User: The target, a bacterial haloacid dehalogenase, ends in a tyrosine, an aromatic ring at the very tip of the chain. A 78-residue minibinder is modelled against a site that includes it.

Target: MIIDIPNFKKVEIKNIVFDYNGTIAIDGQLLDEVKIFLERNNFNIYVITADTYGSVKKELEEFQNVEVVILKTNNHTEEKANFVKKLKNTIAIGNGNNDSLMLQVADIGVCVIGEEGASSKSILNSDIIVKNIKDAIKLIENPKRIIATLRY

Starting binder: HHFHFDSRRRRRREAFRRQYDRLFELLSALSREIRRLQRQAGSGDPEAKQELARLKARLRQYAAQLAAFHEIARKERQ

Structure prediction before any mutation:
Amino acid sequence: MIIDIPNFKKVEIKNIVFDYNGTIAIDGQLLDEVKIFLERNNFNIYVITADTYGSVKKELEEFQNVEVVILKTNNHTEEKANFVKKLKNTIAIGNGNNDSLMLQVADIGVCVIGEEGASSKSILNSDIIVKNIKDAIKLIENPKRIIATLRY
Amino acid sequence: HHFHFDSRRRRRREAFRRQYDRLFELLSALSREIRRLQRQAGSGDPEAKQELARLKARLRQYAAQLAAFHEIARKERQ
Repeated sequence: MIIDIPNFKKVEIKNIVFDYNGTIAIDGQLLDEVKIFLERNNFNIYVITADTYGSVKKELEEFQNVEVVILKTNNHTEEKANFVKKLKNTIAIGNGNNDSLMLQVADIGVCVIGEEGASSKSILNSDIIVKNIKDAIKLIENPKRIIATLRY
Repeated sequence: HHFHFDSRRRRRREAFRRQYDRLFELLSALSREIRRLQRQAGSGDPEAKQELARLKARLRQYAAQLAAFHEIARKERQ
């Protein structure tokens, strides 16, 4: 997907990176609107988690274009950013303090405020702020909304 | 059994929603302006760098107010 944003930048998006807890899942359960999106998209999807129980992998195994990325270090903030930086061509979506660097280095960073809130650092480092994950999905599915939000 | 409608509770929820929406719009507009100035500051403009610092401080204040709204709304749903 190519997005040409007047007076901001022109980007090609191939990859979507989601943080799991607080972004696409509530109480360890994947949201229904996220499931629908994961079934019907043409992106490479990466879900980043510290899942020590393997439940995230099991929950996501039914989706062909989804890779679960298990965080290996105690420095989640840098680890998420390094992953996104290596991917390139990426929209990253998150809300917490440990998402702040990945939102900054992504081609487009989306901060989801949601019912759990979002850190001021992630808000500062993001390009777009949305009220919930459904609105983040709408942006991804309707790039005219991304253009309207970011254009000058 | 009849539920007696409490119009005062409904008006309070509507007022909360309106305040939240206004704060969210202010935060969104400020985020866009900060991003614009980050591009200018990257070109080395010192006035853009100074203004950027002021706007970032204001964004932190709005984010703190938004977090307070989330906390109040969360408690009222419980």

How does the binder sit?

Model: Its first helix runs from the target's I113 and I129 to that tyrosine, Y152. The second passes the target's L124 and S120 and reaches the loop around E115. Every structure and effect described here is computed by a model rather than measured.

User: What does F24Y/I34M/H70R do?

Model: It makes binding less likely, by the model, and no reliable pose emerges. Originally, the binder's F24 rests on the target's I113, I129, V130 and K131, H70 hydrogen-bonds to the target's G114 backbone, and I34 grazes its L124. An added hydroxyl or a long arginine may fit poorly, but their effects can't be separated.

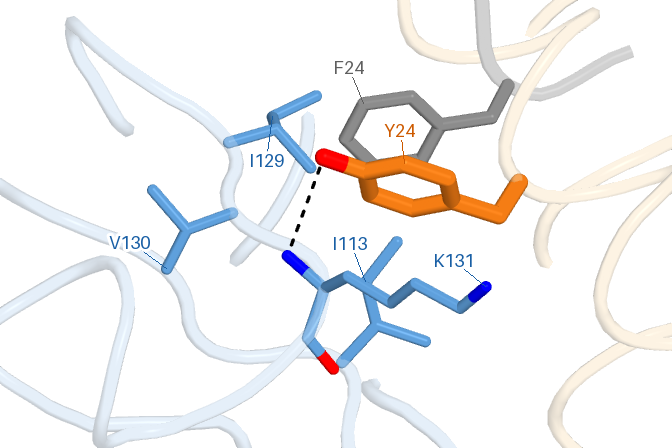
F24Y beside the target's I113, I129, V130 and K131, with the old side chain gray, the new orange and target residues blue. The close-ups each come from a single predicted structure, whose polar contacts are dashed; a bond that most other predictions lack is treated as absent in the text.

User: And R35P/K56R/H70N?

Model: This too is less likely to bind, with the model unsure of its placement. The mutations replace R35's bond to the target's D127 backbone, K56's contact with L124 and H70's ring against the loop. Proline within the first helix could also distort it.

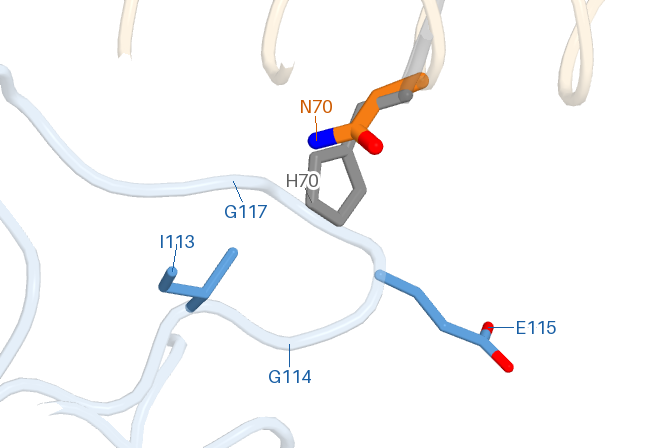
H70N, laid onto the earlier pose, with the target's I113, G114, E115 and G117.

User: What about R36Y?

Model: The model rates it more likely to bind. R36, on the first helix, lies against the target's Y152. Tyrosine keeps that contact and adds a backbone hydrogen bond, and its ring plausibly suits an aromatic neighbor. This becomes the incumbent, the best design so far, which subsequent steps modify and are compared with.

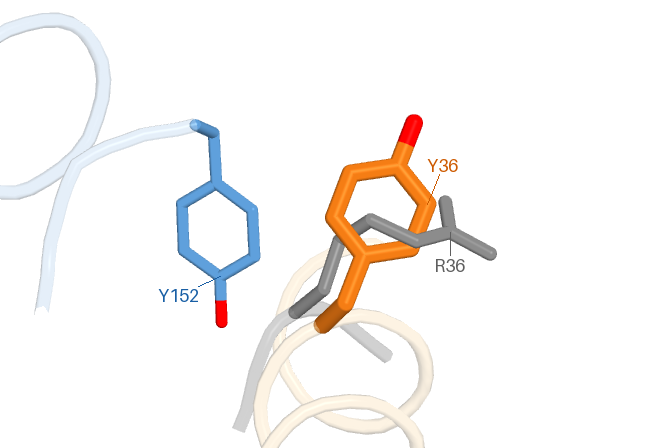
R36Y with the target's Y152.

User: How does R35F fare?

Model: Predicted binding becomes less likely, and the pose is uncertain. Arginine lies against the target's D127 and donates a hydrogen bond to its backbone. Phenylalanine's side chain can neither donate that bond nor complement the nearby negative charge, which probably explains the loss.

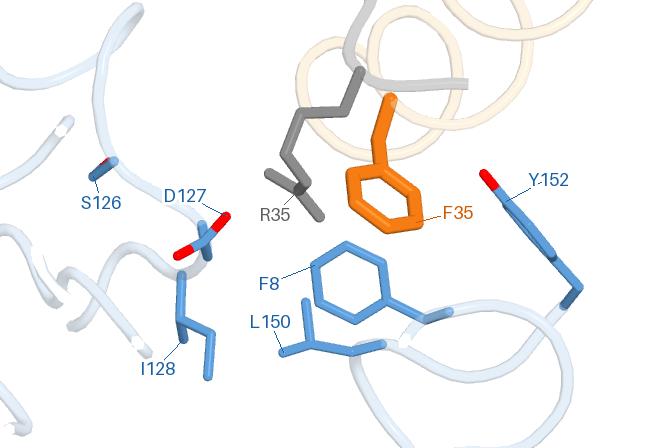
R35F with the target's F8, S126, D127, I128, L150 and Y152.

User: Suppose the step is F24V/A63V.

Model: The pair is less likely to bind, by the model, which finds no dependable pose. Valine has less reach than F24 across the target's I113 and I129, and more bulk than A63, which faces the target's S120 from the second helix. Either could be responsible.

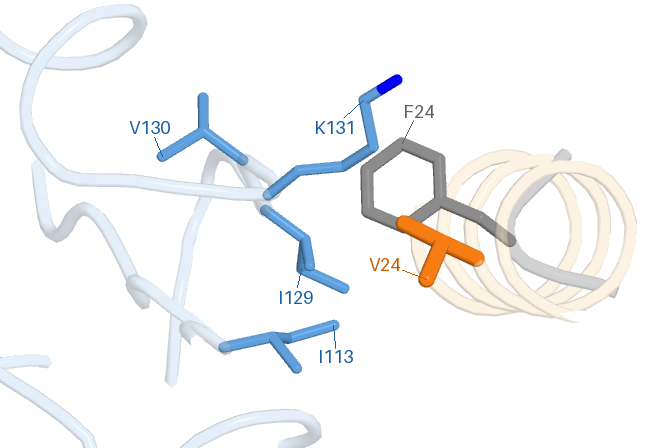
F24V with the target's I113, I129, V130 and K131.

User: What happens with R77K?

Model: The predicted chance of binding hardly changes. At the end of the second helix, lysine forms the same salt bridge to the target's E115 as arginine, so either positive side chain seems adequate. The incumbent keeps R77.

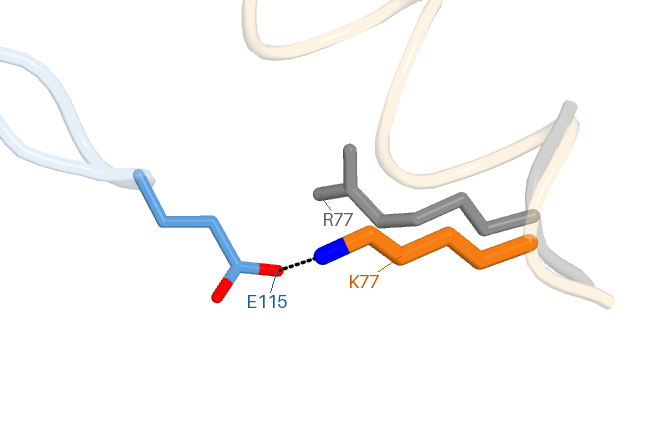
R77K with the target's E115.

User: And I34E/Y36F/L59T?

Model: That design is far less likely to bind, and the model cannot place it confidently. Y36 loses its hydroxyl beside the target's Y152, a charge replaces I34 near L124, and small, polar threonine replaces the leucine covering the target's I123 and L124. Thinner hydrophobic cover is one possible cause.

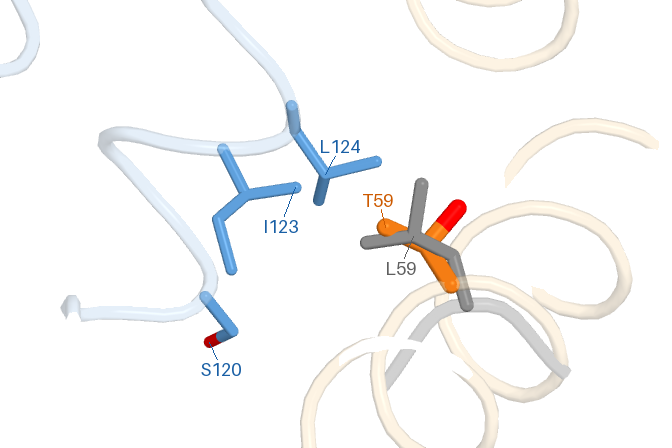
L59T with the target's S120, I123 and L124.

User: What comes of F24V/L66V?

Model: By the model, binding is far less likely, with no trustworthy pose. F24 and L66 meet the target's I113 from different helices, so shortening both may leave that hydrophobic side chain poorly covered.

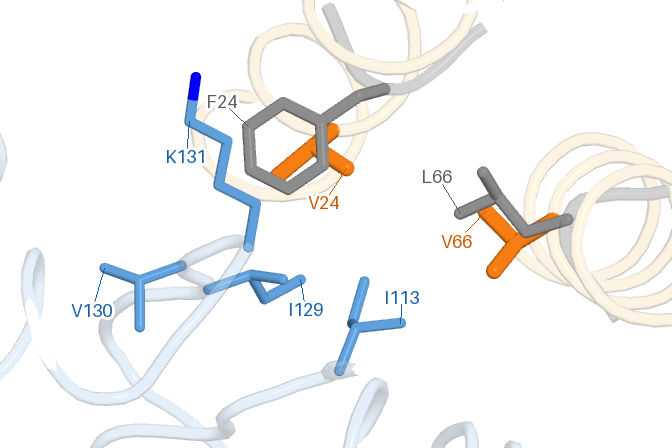
F24V/L66V with the target's I113, I129, V130 and K131.

User: How about S28Q/S31L?

Model: This one is far more likely to bind, by the model, and becomes the incumbent. Midway along the first helix, S28 touches the target's I129 and S31 only brushes I123. Glutamine keeps the I129 contact, reaches T149 and hydrogen-bonds to the backbone of D127 and I129, while leucine settles against I123 and L124.

Nearby, the binder's R32 gains contact with Y152 and R35 with F8 and the L124 backbone, though some contacts go, including L59's with I123. The longer side chains probably fill space the serines leave empty, but the credit belongs to the pair.

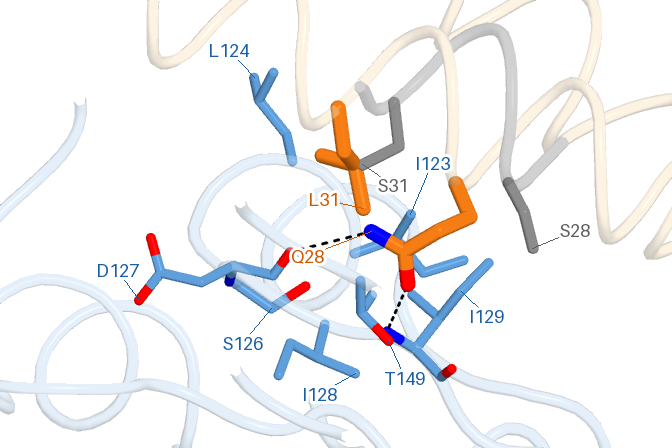
S28Q/S31L with the target's I123, L124, S126, D127, I128, I129 and T149.

User: What does F24N do?

Model: It leaves the design far less likely to bind, by the model, and without a convincing pose. This step isolates position 24. A small polar amide presumably cannot replace a broad ring on the largely hydrophobic surface around the target's I113 and I129.

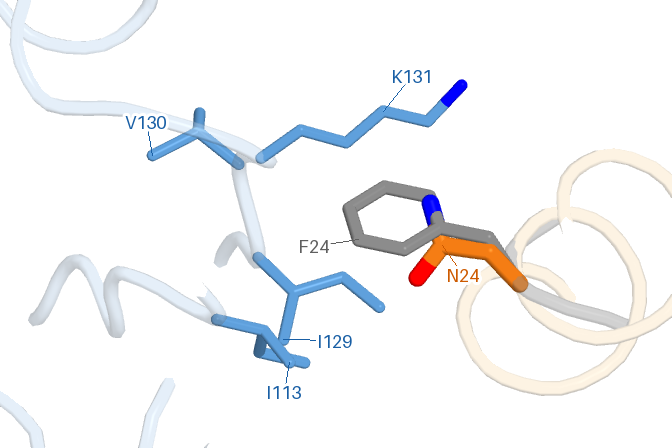
F24N, laid onto the earlier pose, with the target's I113, I129, V130 and K131.

User: And L31Y?

Model: Binding is far less likely in this prediction. Tyrosine keeps leucine's contact with the target's I123, leaves L124 and reaches D127, I128 and I129, hydrogen-bonding to S126 and the nearby backbone. Meanwhile, the binder's Q28 loses its backbone bonds and its contact with T149. The bulky ring seems to make its contacts at Q28's expense.

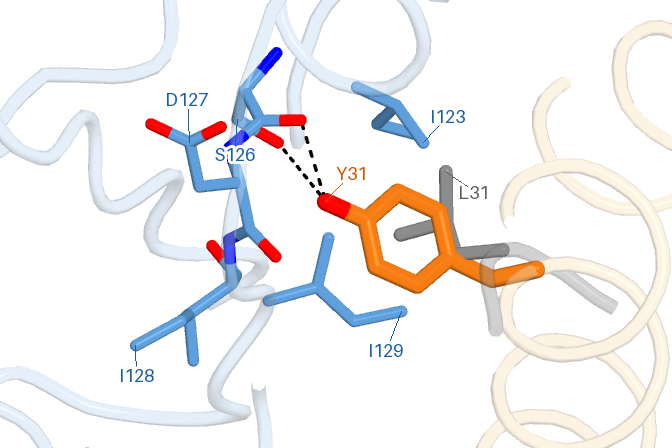
L31Y, with the old binder laid onto the new pose, beside the target's I123, S126, D127, I128 and I129.

User: What about D21E/F24A?

Model: The model finds this far less likely to bind. D21's salt bridge to the target's K131 becomes a simple contact, and alanine only grazes I113, leaving the rest of F24's patch. The binder's Y20 gains bonds to the I113 and G114 backbone, but H70 loses its contact with I113. The missing ring is a likely cause, though the salt bridge may matter too.

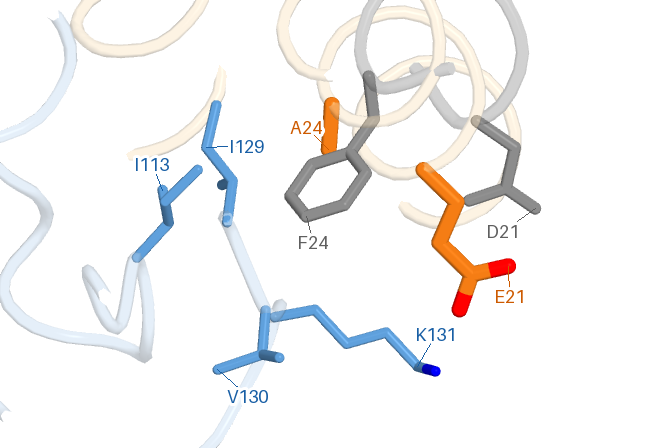
D21E/F24A with the target's I113, I129, V130 and K131.

User: How does F24K/L59F/R60E turn out?

Model: It is far less likely to bind, by the model, and its position is unresolved. Lysine brings positive charge to F24's hydrophobic patch, beside the target's K131. Near the target's L124, L59 grows bulkier and the lightly touching R60 reverses charge. Any of these could contribute.

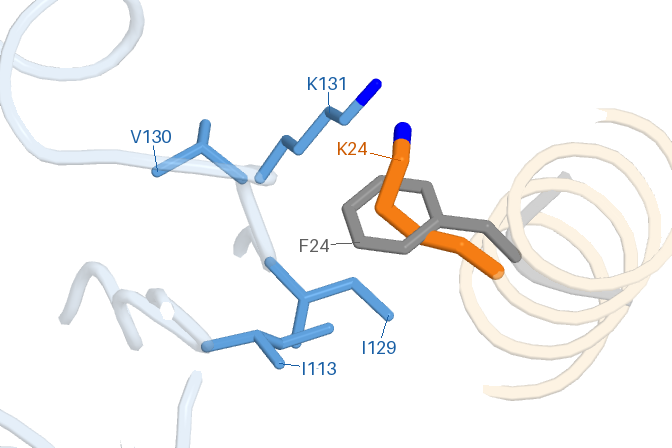
F24K with the target's I113, I129, V130 and K131.

User: And R32N?

Model: The design is about as likely to bind as the incumbent, by the model. Asparagine keeps arginine's hydrogen bond to the target's T149 backbone but no longer lies against L150 and Y152, so those contacts appear dispensable. R32 stays.

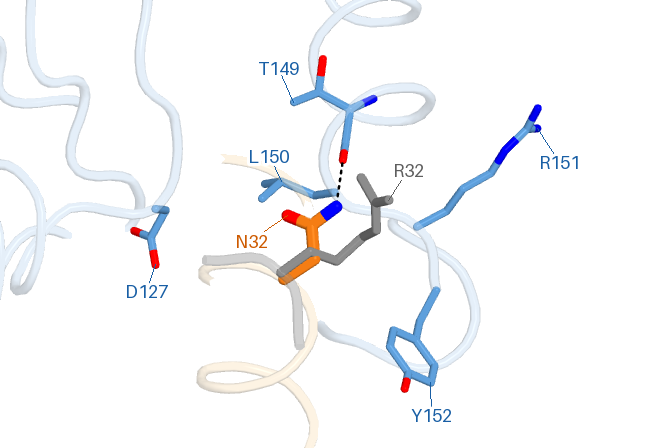
R32N with the target's D127, T149, L150, R151 and Y152.

User: What does E14A/A67L do?

Model: It makes binding more likely, by the model, and both mutations are kept. Neither original residue has a lasting target contact, nor does A14. L67, however, reaches from the second helix to the target's G117, A118, S120 and I123, and the binder's L31 gains contact with I129. Leucine filling a gap is the likeliest explanation, though it isn't tested alone.

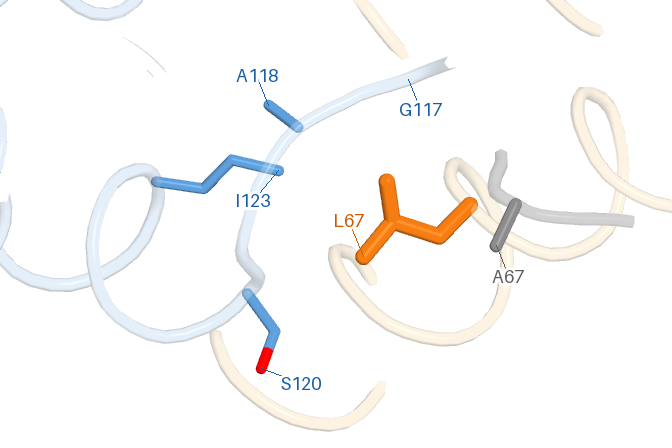
A67L with the target's G117, A118, S120 and I123.

User: And S43K/L52A/A63V?

Model: The model judges this more likely to bind, making it the incumbent. Positions 43 and 52 have no persistent target contact before or after. A63 touches the target's I123, whereas valine also reaches S120 and L124. That fuller fit may explain the gain, and hints that F24V drove the earlier F24V/A63V loss, although the surrounding design now differs.

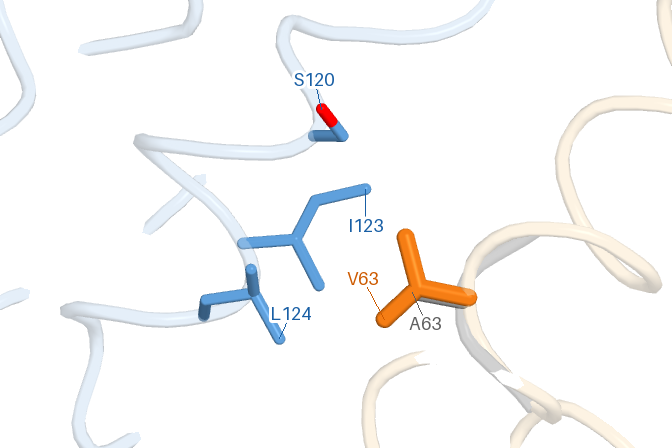
A63V with the target's S120, I123 and L124.

User: What about L27I/K56R/R74Q?

Model: The likelihood of binding is essentially unchanged, by the model. Isoleucine meets the target's I129 as leucine does, and position 74 still skims E116. R56 gains a hydrogen bond to the target's N125, but the binder's R77 loses its salt bridge to E115 and R32 its bond to the R151 backbone. These may cancel out, and the incumbent stays.

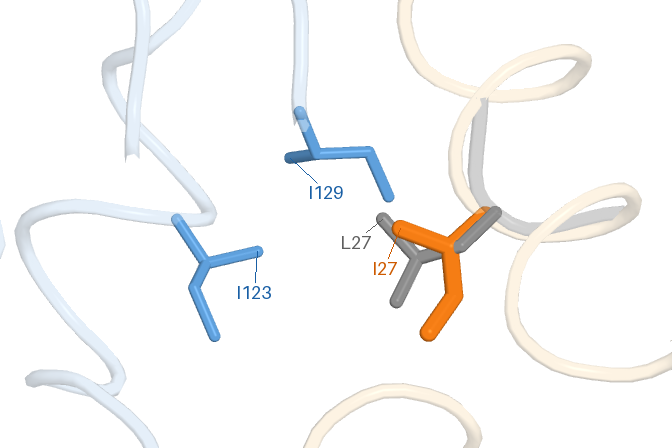
L27I with the target's I123 and I129.

User: Which design is best overall?

Model: The one carrying E14A/S28Q/S31L/R36Y/S43K/L52A/A63V/A67L. By the model, it is far more likely to bind than the starting design, and its interface is predicted with confidence.

Final binder: HHFHFDSRRRRRRAAFRRQYDRLFELLQALLREIRYLQRQAGKGDPEAKQEAARLKARLRQYVAQLLAFHEIARKERQ

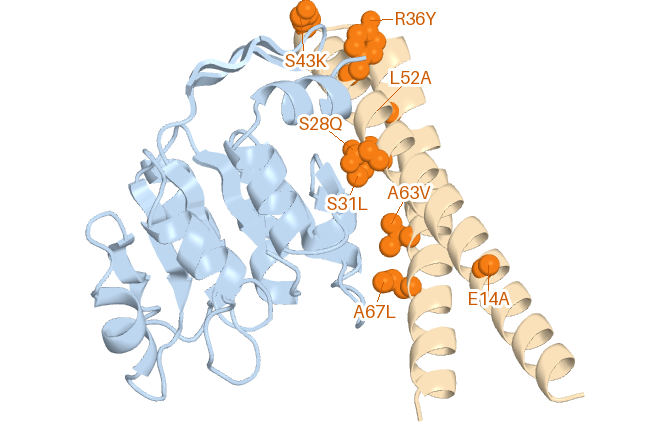
The final complex, with the target pale blue, the binder pale orange and side chains that differ from the start as orange spheres.

User: So what does this target want from a binder?

Model: The predictions favor a hydrophobic core, with phenylalanine at binder position 24 over the target's I113 and I129, flanked by L27 and L66. They favor moderately sized nonpolar side chains around the target's S120, I123 and L124, as in L31, L59, V63 and L67, though the evidence for these comes mostly from combined mutations.

Around that core, they favor polar groups that reach the target's backbone: Q28 at D127 and I129, R35 near D127, and H70 at the G114 loop. Y36 suits the terminal Y152, while D21 and a positive residue at 77 complement the target's K131 and E115. Position 32 tolerates a shorter polar side chain.

The predictions argue against shrinking F24 or making it polar, replacing R35 with phenylalanine, and putting tyrosine at 31, where new contacts come with the loss of Q28's backbone bonds.